# Designing a minibinder against a Chloroflexota serine peptidase

A β-strand with an open edge poses a double chemical problem: its backbone needs hydrogen-bonding partners, while the greasy side chains around it need cover from water. Such a strand, flanked by helices, formed the site on this target, a prolyl oligopeptidase family serine peptidase from Chloroflexota.

Target sequence: MIEAVTWVRGQQDVAHLGVLGYSLGGITSILGAAQEERIEAVIAEGGFYDLVADITDEGGDPSWQQSLTYRLILFFFQRETGIDAHEVSPISVIGRISPRPLLLIYGEREAAETRPQEQLARAGEPKELWIVPDCWHGGYLDVAPEEWEERVVVFFDGAFQ

Starting binder: MRKVETAEELFEAMRRMLREGGPVLIERGRDPDGEPAVYLTDPFRRDPDGEPERVWINAELVQ

The predicted pose of the binder on its target:
């Protein structure tokens, strides 16, 4: 994240910089903003509470297929981010984003697994949570395209004043 | 990098970047002519020229 922000700032005078991420990108956005203060505002959608705990927790004993799925998820996470998921906890650093504004977006049908209210509780102010009704993981623009677009624009416009 | 001409095109590009890439950096700045611009950058994906994938729009078109 730090190298990417440095590259962006090297292109032109940047007035304001924010980040928006979905799923693993949402986790990366939280982790990156916690270490990179030049990111002024964060939207994270569909990220896991704790990647390793989310994979293994509420499912009880994992099947061999679930174990293989977990290994693939962790492998691609490390390849895309350079971060070992066993050594990172988004919930342990989400509070470091404050006082920069944070918006969490989750679908109602994924909320039992992703625990968005618990994530919000760990964040500092200013913070928001938007639960999209009757929405699965990743469906936010499909279910509520106009509201998603408006909330994203309003959030960053407010943050970049 | 690719300039888009409508807010609809910008949001479609954003949707694609979110689904296919990692985080999207959102930047308020100026274009080469000094006019207000919004830039979207995927910090982990490269375009054919080896630069980070980037899309931008005149900021007045996103309201």

The 63-residue binder paired its first strand with the target stretch from A15 to L20. Its helix lay against target L141 and W148, and its other strands and loops approached target W7 and V8. Every structure and binding outcome here came from computation, and none was measured. Each round altered the parent sequence, meaning the best design so far. Residues belong to the binder unless labelled as the target's.

## Round 1: R15->L

Checked in silico, R15->L looked like a downgrade. The helix arginine had rested on target L141 and formed a salt bridge with target D142. Leucine kept only the nonpolar contact. This spot may prefer a polar tip, although that need not mean a positive charge.

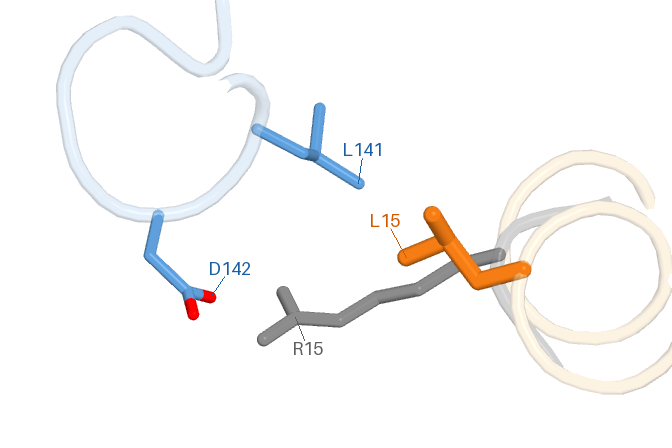
R15->L beside target L141 and D142, with the old side chain gray, the new one orange and target residues blue. Only one of the repeated predictions is pictured each time, with dashes for its possible hydrogen bonds; the text goes by what most predictions agree on, which may be fewer bonds.

## Round 2: R54->L

Introduced into the parent sequence, R54->L produced no net change in predicted binding. Both residues lay against target W7 from the third strand, suggesting that leucine could stand in for arginine's hydrocarbon stem. The parent was kept.

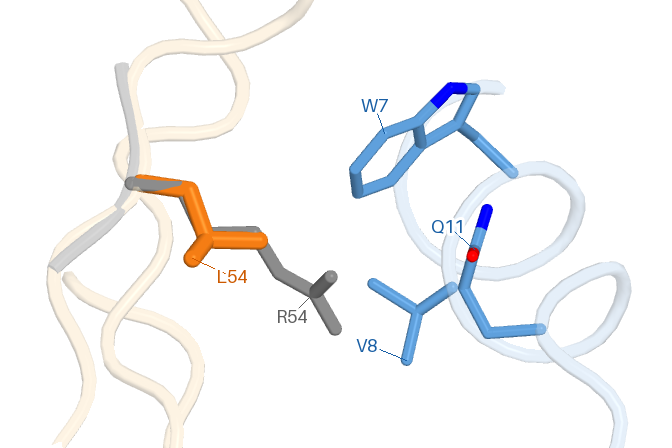
R54->L with target W7, V8 and Q11.

## Round 3: F11->L + R19->H

Given F11->L + R19->H, the binder was expected to bind less well. In the helix, F11 had covered target W148, E149 and V153, whereas leucine touched target L141 and W148. Histidine met target Y22 but lacked arginine's hydrogen bond to the backbone of target G138. Either loss could have mattered.

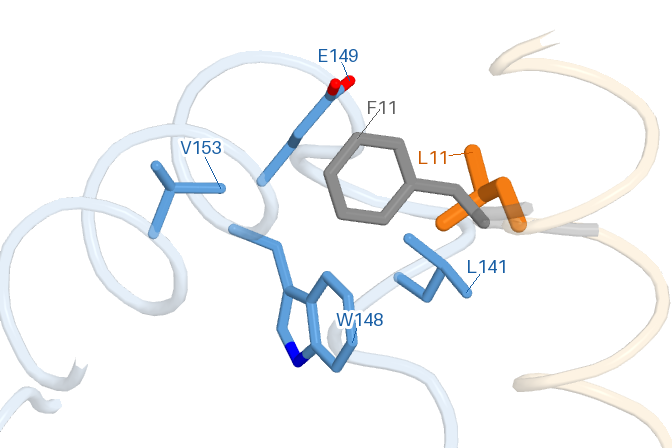
F11->L with target L141, W148, E149 and V153.

## Round 4: R15->E

In silico, R15->E looked like a wash. Glutamate still leaned on target L141, but placed a negative charge near target D142. The salt bridge therefore seemed dispensable. Arginine and glutamate share a flexible stem and a water-friendly end, which may explain why both fared better than leucine.

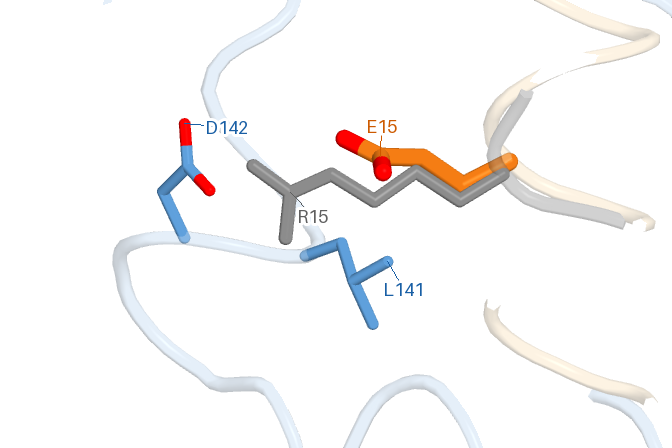
R15->E with target L141 and D142.

## Round 5: E27->G + R28->H

In the parent sequence, E27->G + R28->H produced a predicted gain in binding. On the first strand, E27 had pressed against target V8 and V14, while glycine only grazed target V14, H16 and L17. Histidine preserved the backbone hydrogen bonds to target A15 and H16. It exchanged the salt bridge with target D157 for packing against target F156 and D157, and still touched target F160.

Y39 also settled onto target D13 and V14. Removing a carboxylate from greasy surroundings may have helped, but neither substitution was tested alone. Both were carried forward.

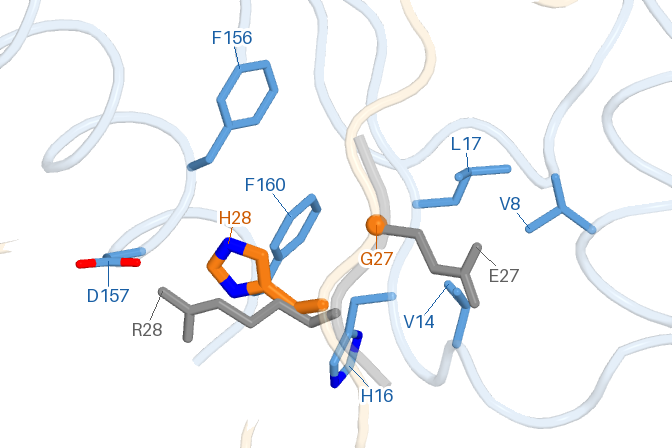
E27->G + R28->H with target V8, V14, H16, L17, F156, D157 and F160.

## Round 6: L25->A + G27->W

With L25->A + G27->W, the binder was expected to bind far worse. L25 had reached from the first strand to target A4, V5, L17 and V19, a patch that alanine scarcely touched. Tryptophan added contacts with target V8, Q11, V14 and L17, but R30 lost its backbone hydrogen bond to target D13. A cavity at one position, crowding at the other, or both could have been responsible.

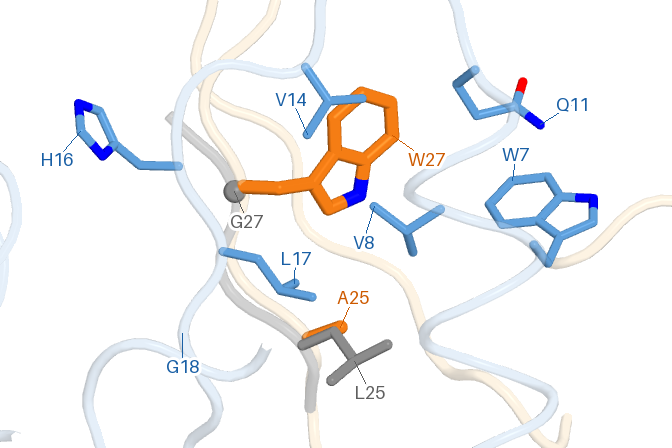
L25->A + G27->W with target W7, V8, Q11, V14, H16, L17 and G18.

## Round 7: V24->Q

Computation marked V24->Q as a downgrade. Glutamine retained the first strand's backbone hydrogen bond to target L20, but M14 lost contact with that leucine and F44 left target M1. The cost may have been indirect, through altered packing nearby.

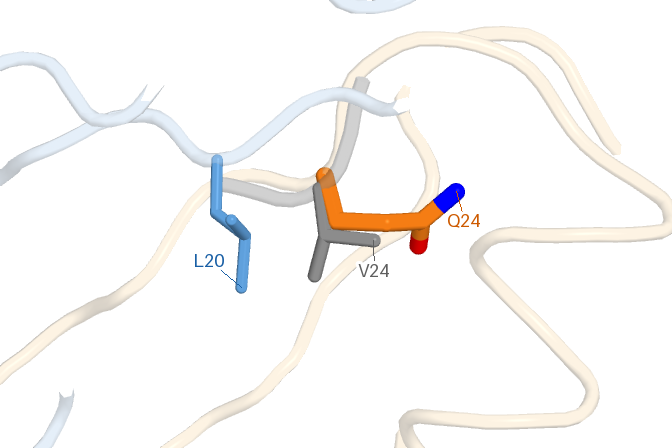
V24->Q beside target L20.

## Round 8: E20->P

Placed in the parent sequence, E20->P produced a large loss in predicted binding. Glutamate had made no consistent target contact, whereas proline touched target Y22. Proline lacks the amide hydrogen used in helical bonding and restricts the backbone, so it may have distorted the end of the helix.

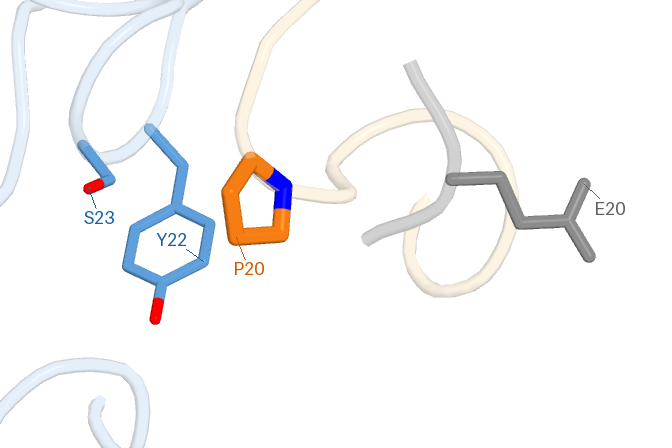
E20->P near target Y22 and S23, with the old binder laid onto the new pose.

## Round 9: V24->Y

A binder carrying V24->Y was expected to bind much more weakly. The backbone bond to target L20 survived, and G21 gained one to target Y22. However, M14 again came off target L20, and L18 came off target Y22. The bulky ring plausibly disturbed how the helix sat on the target.

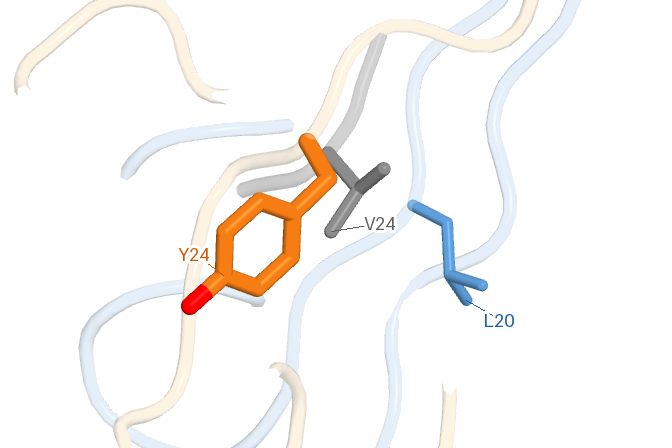
V24->Y beside target L20.

## Round 10: V24->K

Evaluated in silico, V24->K looked neutral and was not adopted. Lysine kept the backbone bond to target L20, while some contacts shifted elsewhere, including the loss of L25 against target V5. Unlike glutamine and tyrosine, it left M14 on target L20. Preserving that packing may have mattered more than side-chain size or polarity.

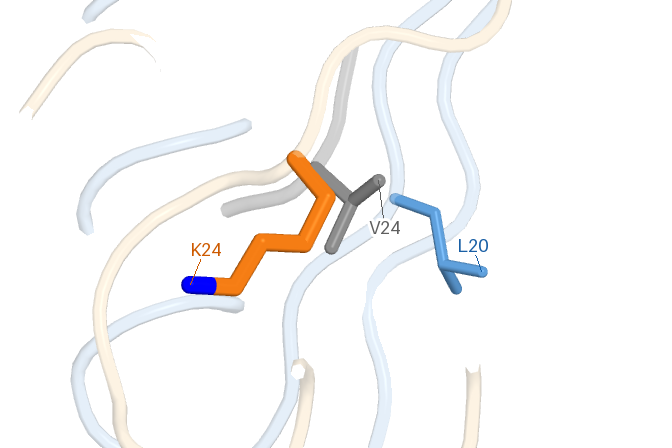
V24->K beside target L20.

## Round 11: E51->Q

Added to the parent sequence, E51->Q improved predicted binding. The loop glutamate had simply rested on target W7. Glutamine kept that contact and added a hydrogen bond to the same residue. A neutral amide can both donate and accept hydrogen bonds and is easier than a carboxylate to shield from water, which may have suited the indole. Q51 was carried forward.

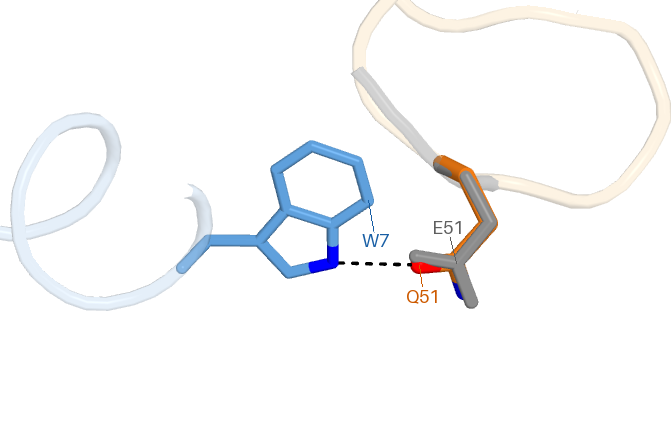
E51->Q beside target W7.

## Round 12: T41->Y

Given T41->Y, the binder was predicted to bind worse. Threonine on the second strand had touched target V8, and tyrosine reached target W7 as well. Meanwhile, R54 lost both target W7 and a salt bridge with target D13, hydrogen-bonding to target Q12 instead, and Y39 left target D13. The larger ring apparently displaced its neighbours.

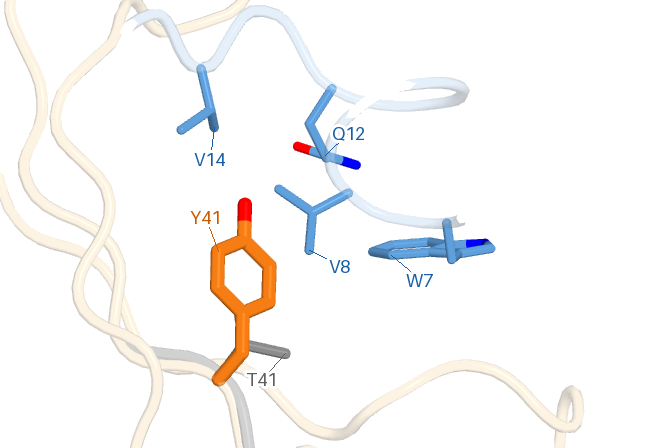
T41->Y with target W7, V8, Q12 and V14.

## Round 13: M14->L

In the computed comparison, M14->L made little difference. Both helix side chains packed against target L20 and W148, suggesting that this patch accepted either medium-sized hydrophobic residue. Methionine stayed.

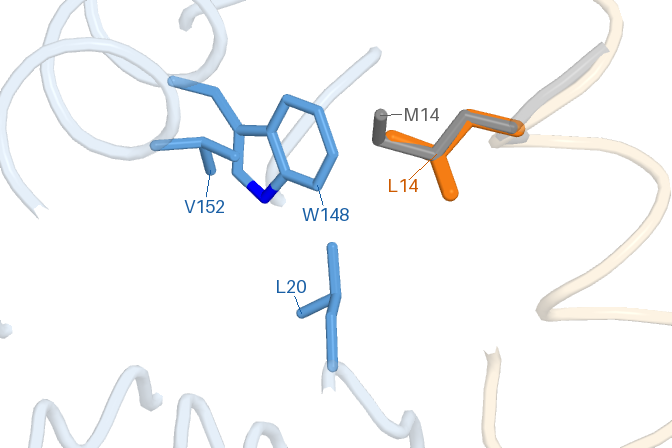
M14->L with target L20, W148 and V152.

## Round 14: P52->S

Introduced into the parent sequence, P52->S weakened predicted binding. Serine still touched target W7, but Q51 lost its hydrogen bond there, and Y39 and R54 lost their contacts with target D13. Proline's rigidity may have held this loop in a useful shape.

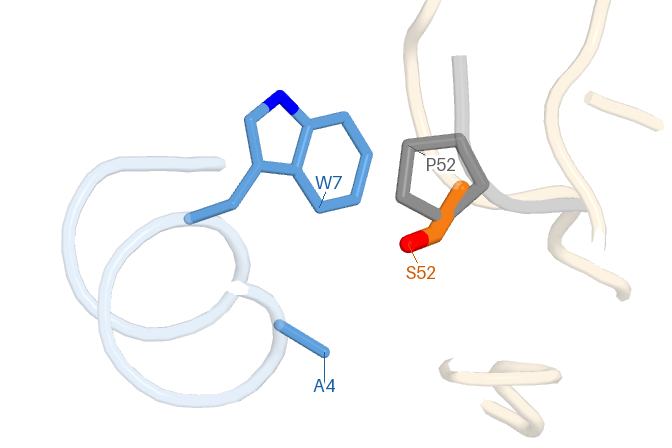
P52->S with target A4 and W7.

## Round 15: H28->F + R30->V

With H28->F + R30->V, binding was expected to be far poorer. The backbone bonds from position 28 to target A15 and H16, and from loop position 30 to target D13, all persisted. Phenylalanine kept target F160 but traded target D157 for target H16. Both substitutions removed polar groups near acidic residues, but the contacts did not explain so large a drop or single out a cause.

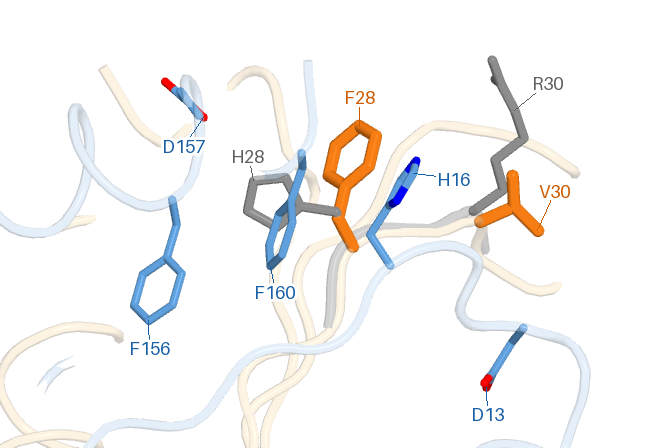
H28->F + R30->V with target D13, H16, F156, D157 and F160.

## Round 16: R15->E

Checked in silico on the updated parent, R15->E again looked like a wash. Contact with target L141 remained while like charges replaced the salt bridge at target D142. Water may have screened this pair. Arginine was retained.

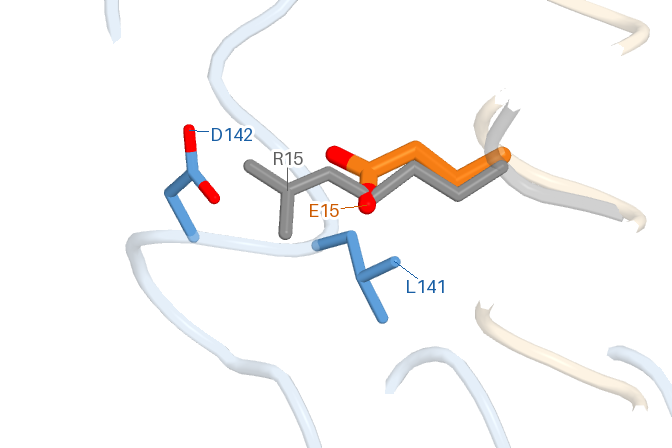
R15->E with target L141 and D142.

## Round 17: P43->V

Brought into the parent sequence, P43->V strengthened predicted binding. The loop proline had touched target M1, and valine reached target A4 too. T41 also gained target W7, and F44 gained target E80. A branched hydrophobic side chain on a freer backbone may have let the loop settle more closely. V43 was kept.

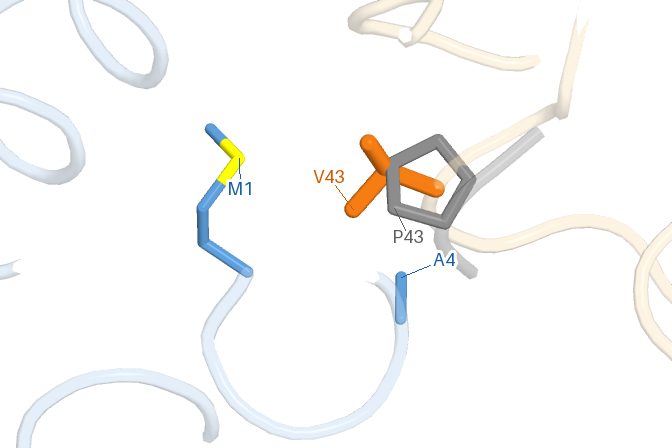
P43->V with target M1 and A4.

## The resulting design

The best design combined E27->G + R28->H + E51->Q + P43->V. Its predicted binding was far better than the starting binder's, and its interface was modelled with confidence.

Final binder: MRKVETAEELFEAMRRMLREGGPVLIGHGRDPDGEPAVYLTDVFRRDPDGQPERVWINAELVQ

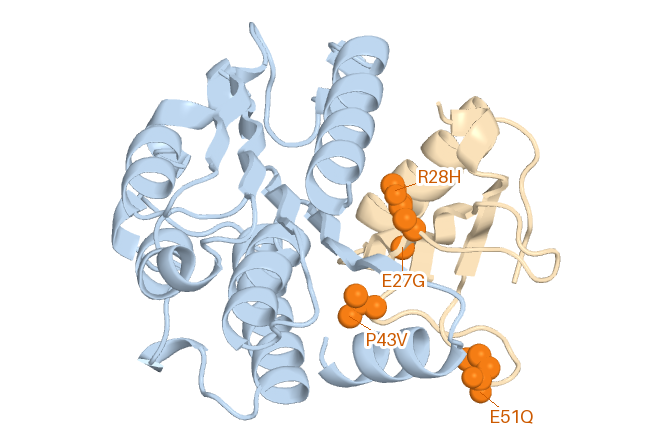
The whole final complex, with the target pale blue, the binder pale orange and side chains that differ from the start as orange spheres.

## What this target wants

The predictions favored backbone pairing through positions 24, 26, 28 and 30, with hydrophobic cover alongside. L25 and I26 supplied that cover from the strand. F11, L18 and methionine or leucine at 14 supplied it from the helix, around target L20, W148 and V153. Glycine at 27 with histidine at 28 was favored as a pair.

Around the target's first helix, the models preferred valine at 43, compact threonine at 41, and a neutral amide at 51 next to proline at 52. Position 15 accepted either charge, and position 54 accepted arginine or leucine.

The predictions argued against leucine at 15, proline at 20, glutamine or tyrosine at 24, tyrosine at 41 and serine at 52. They also disfavored the pairs F11->L + R19->H, L25->A + G27->W and H28->F + R30->V. An added contact tended not to help when established packing nearby was lost.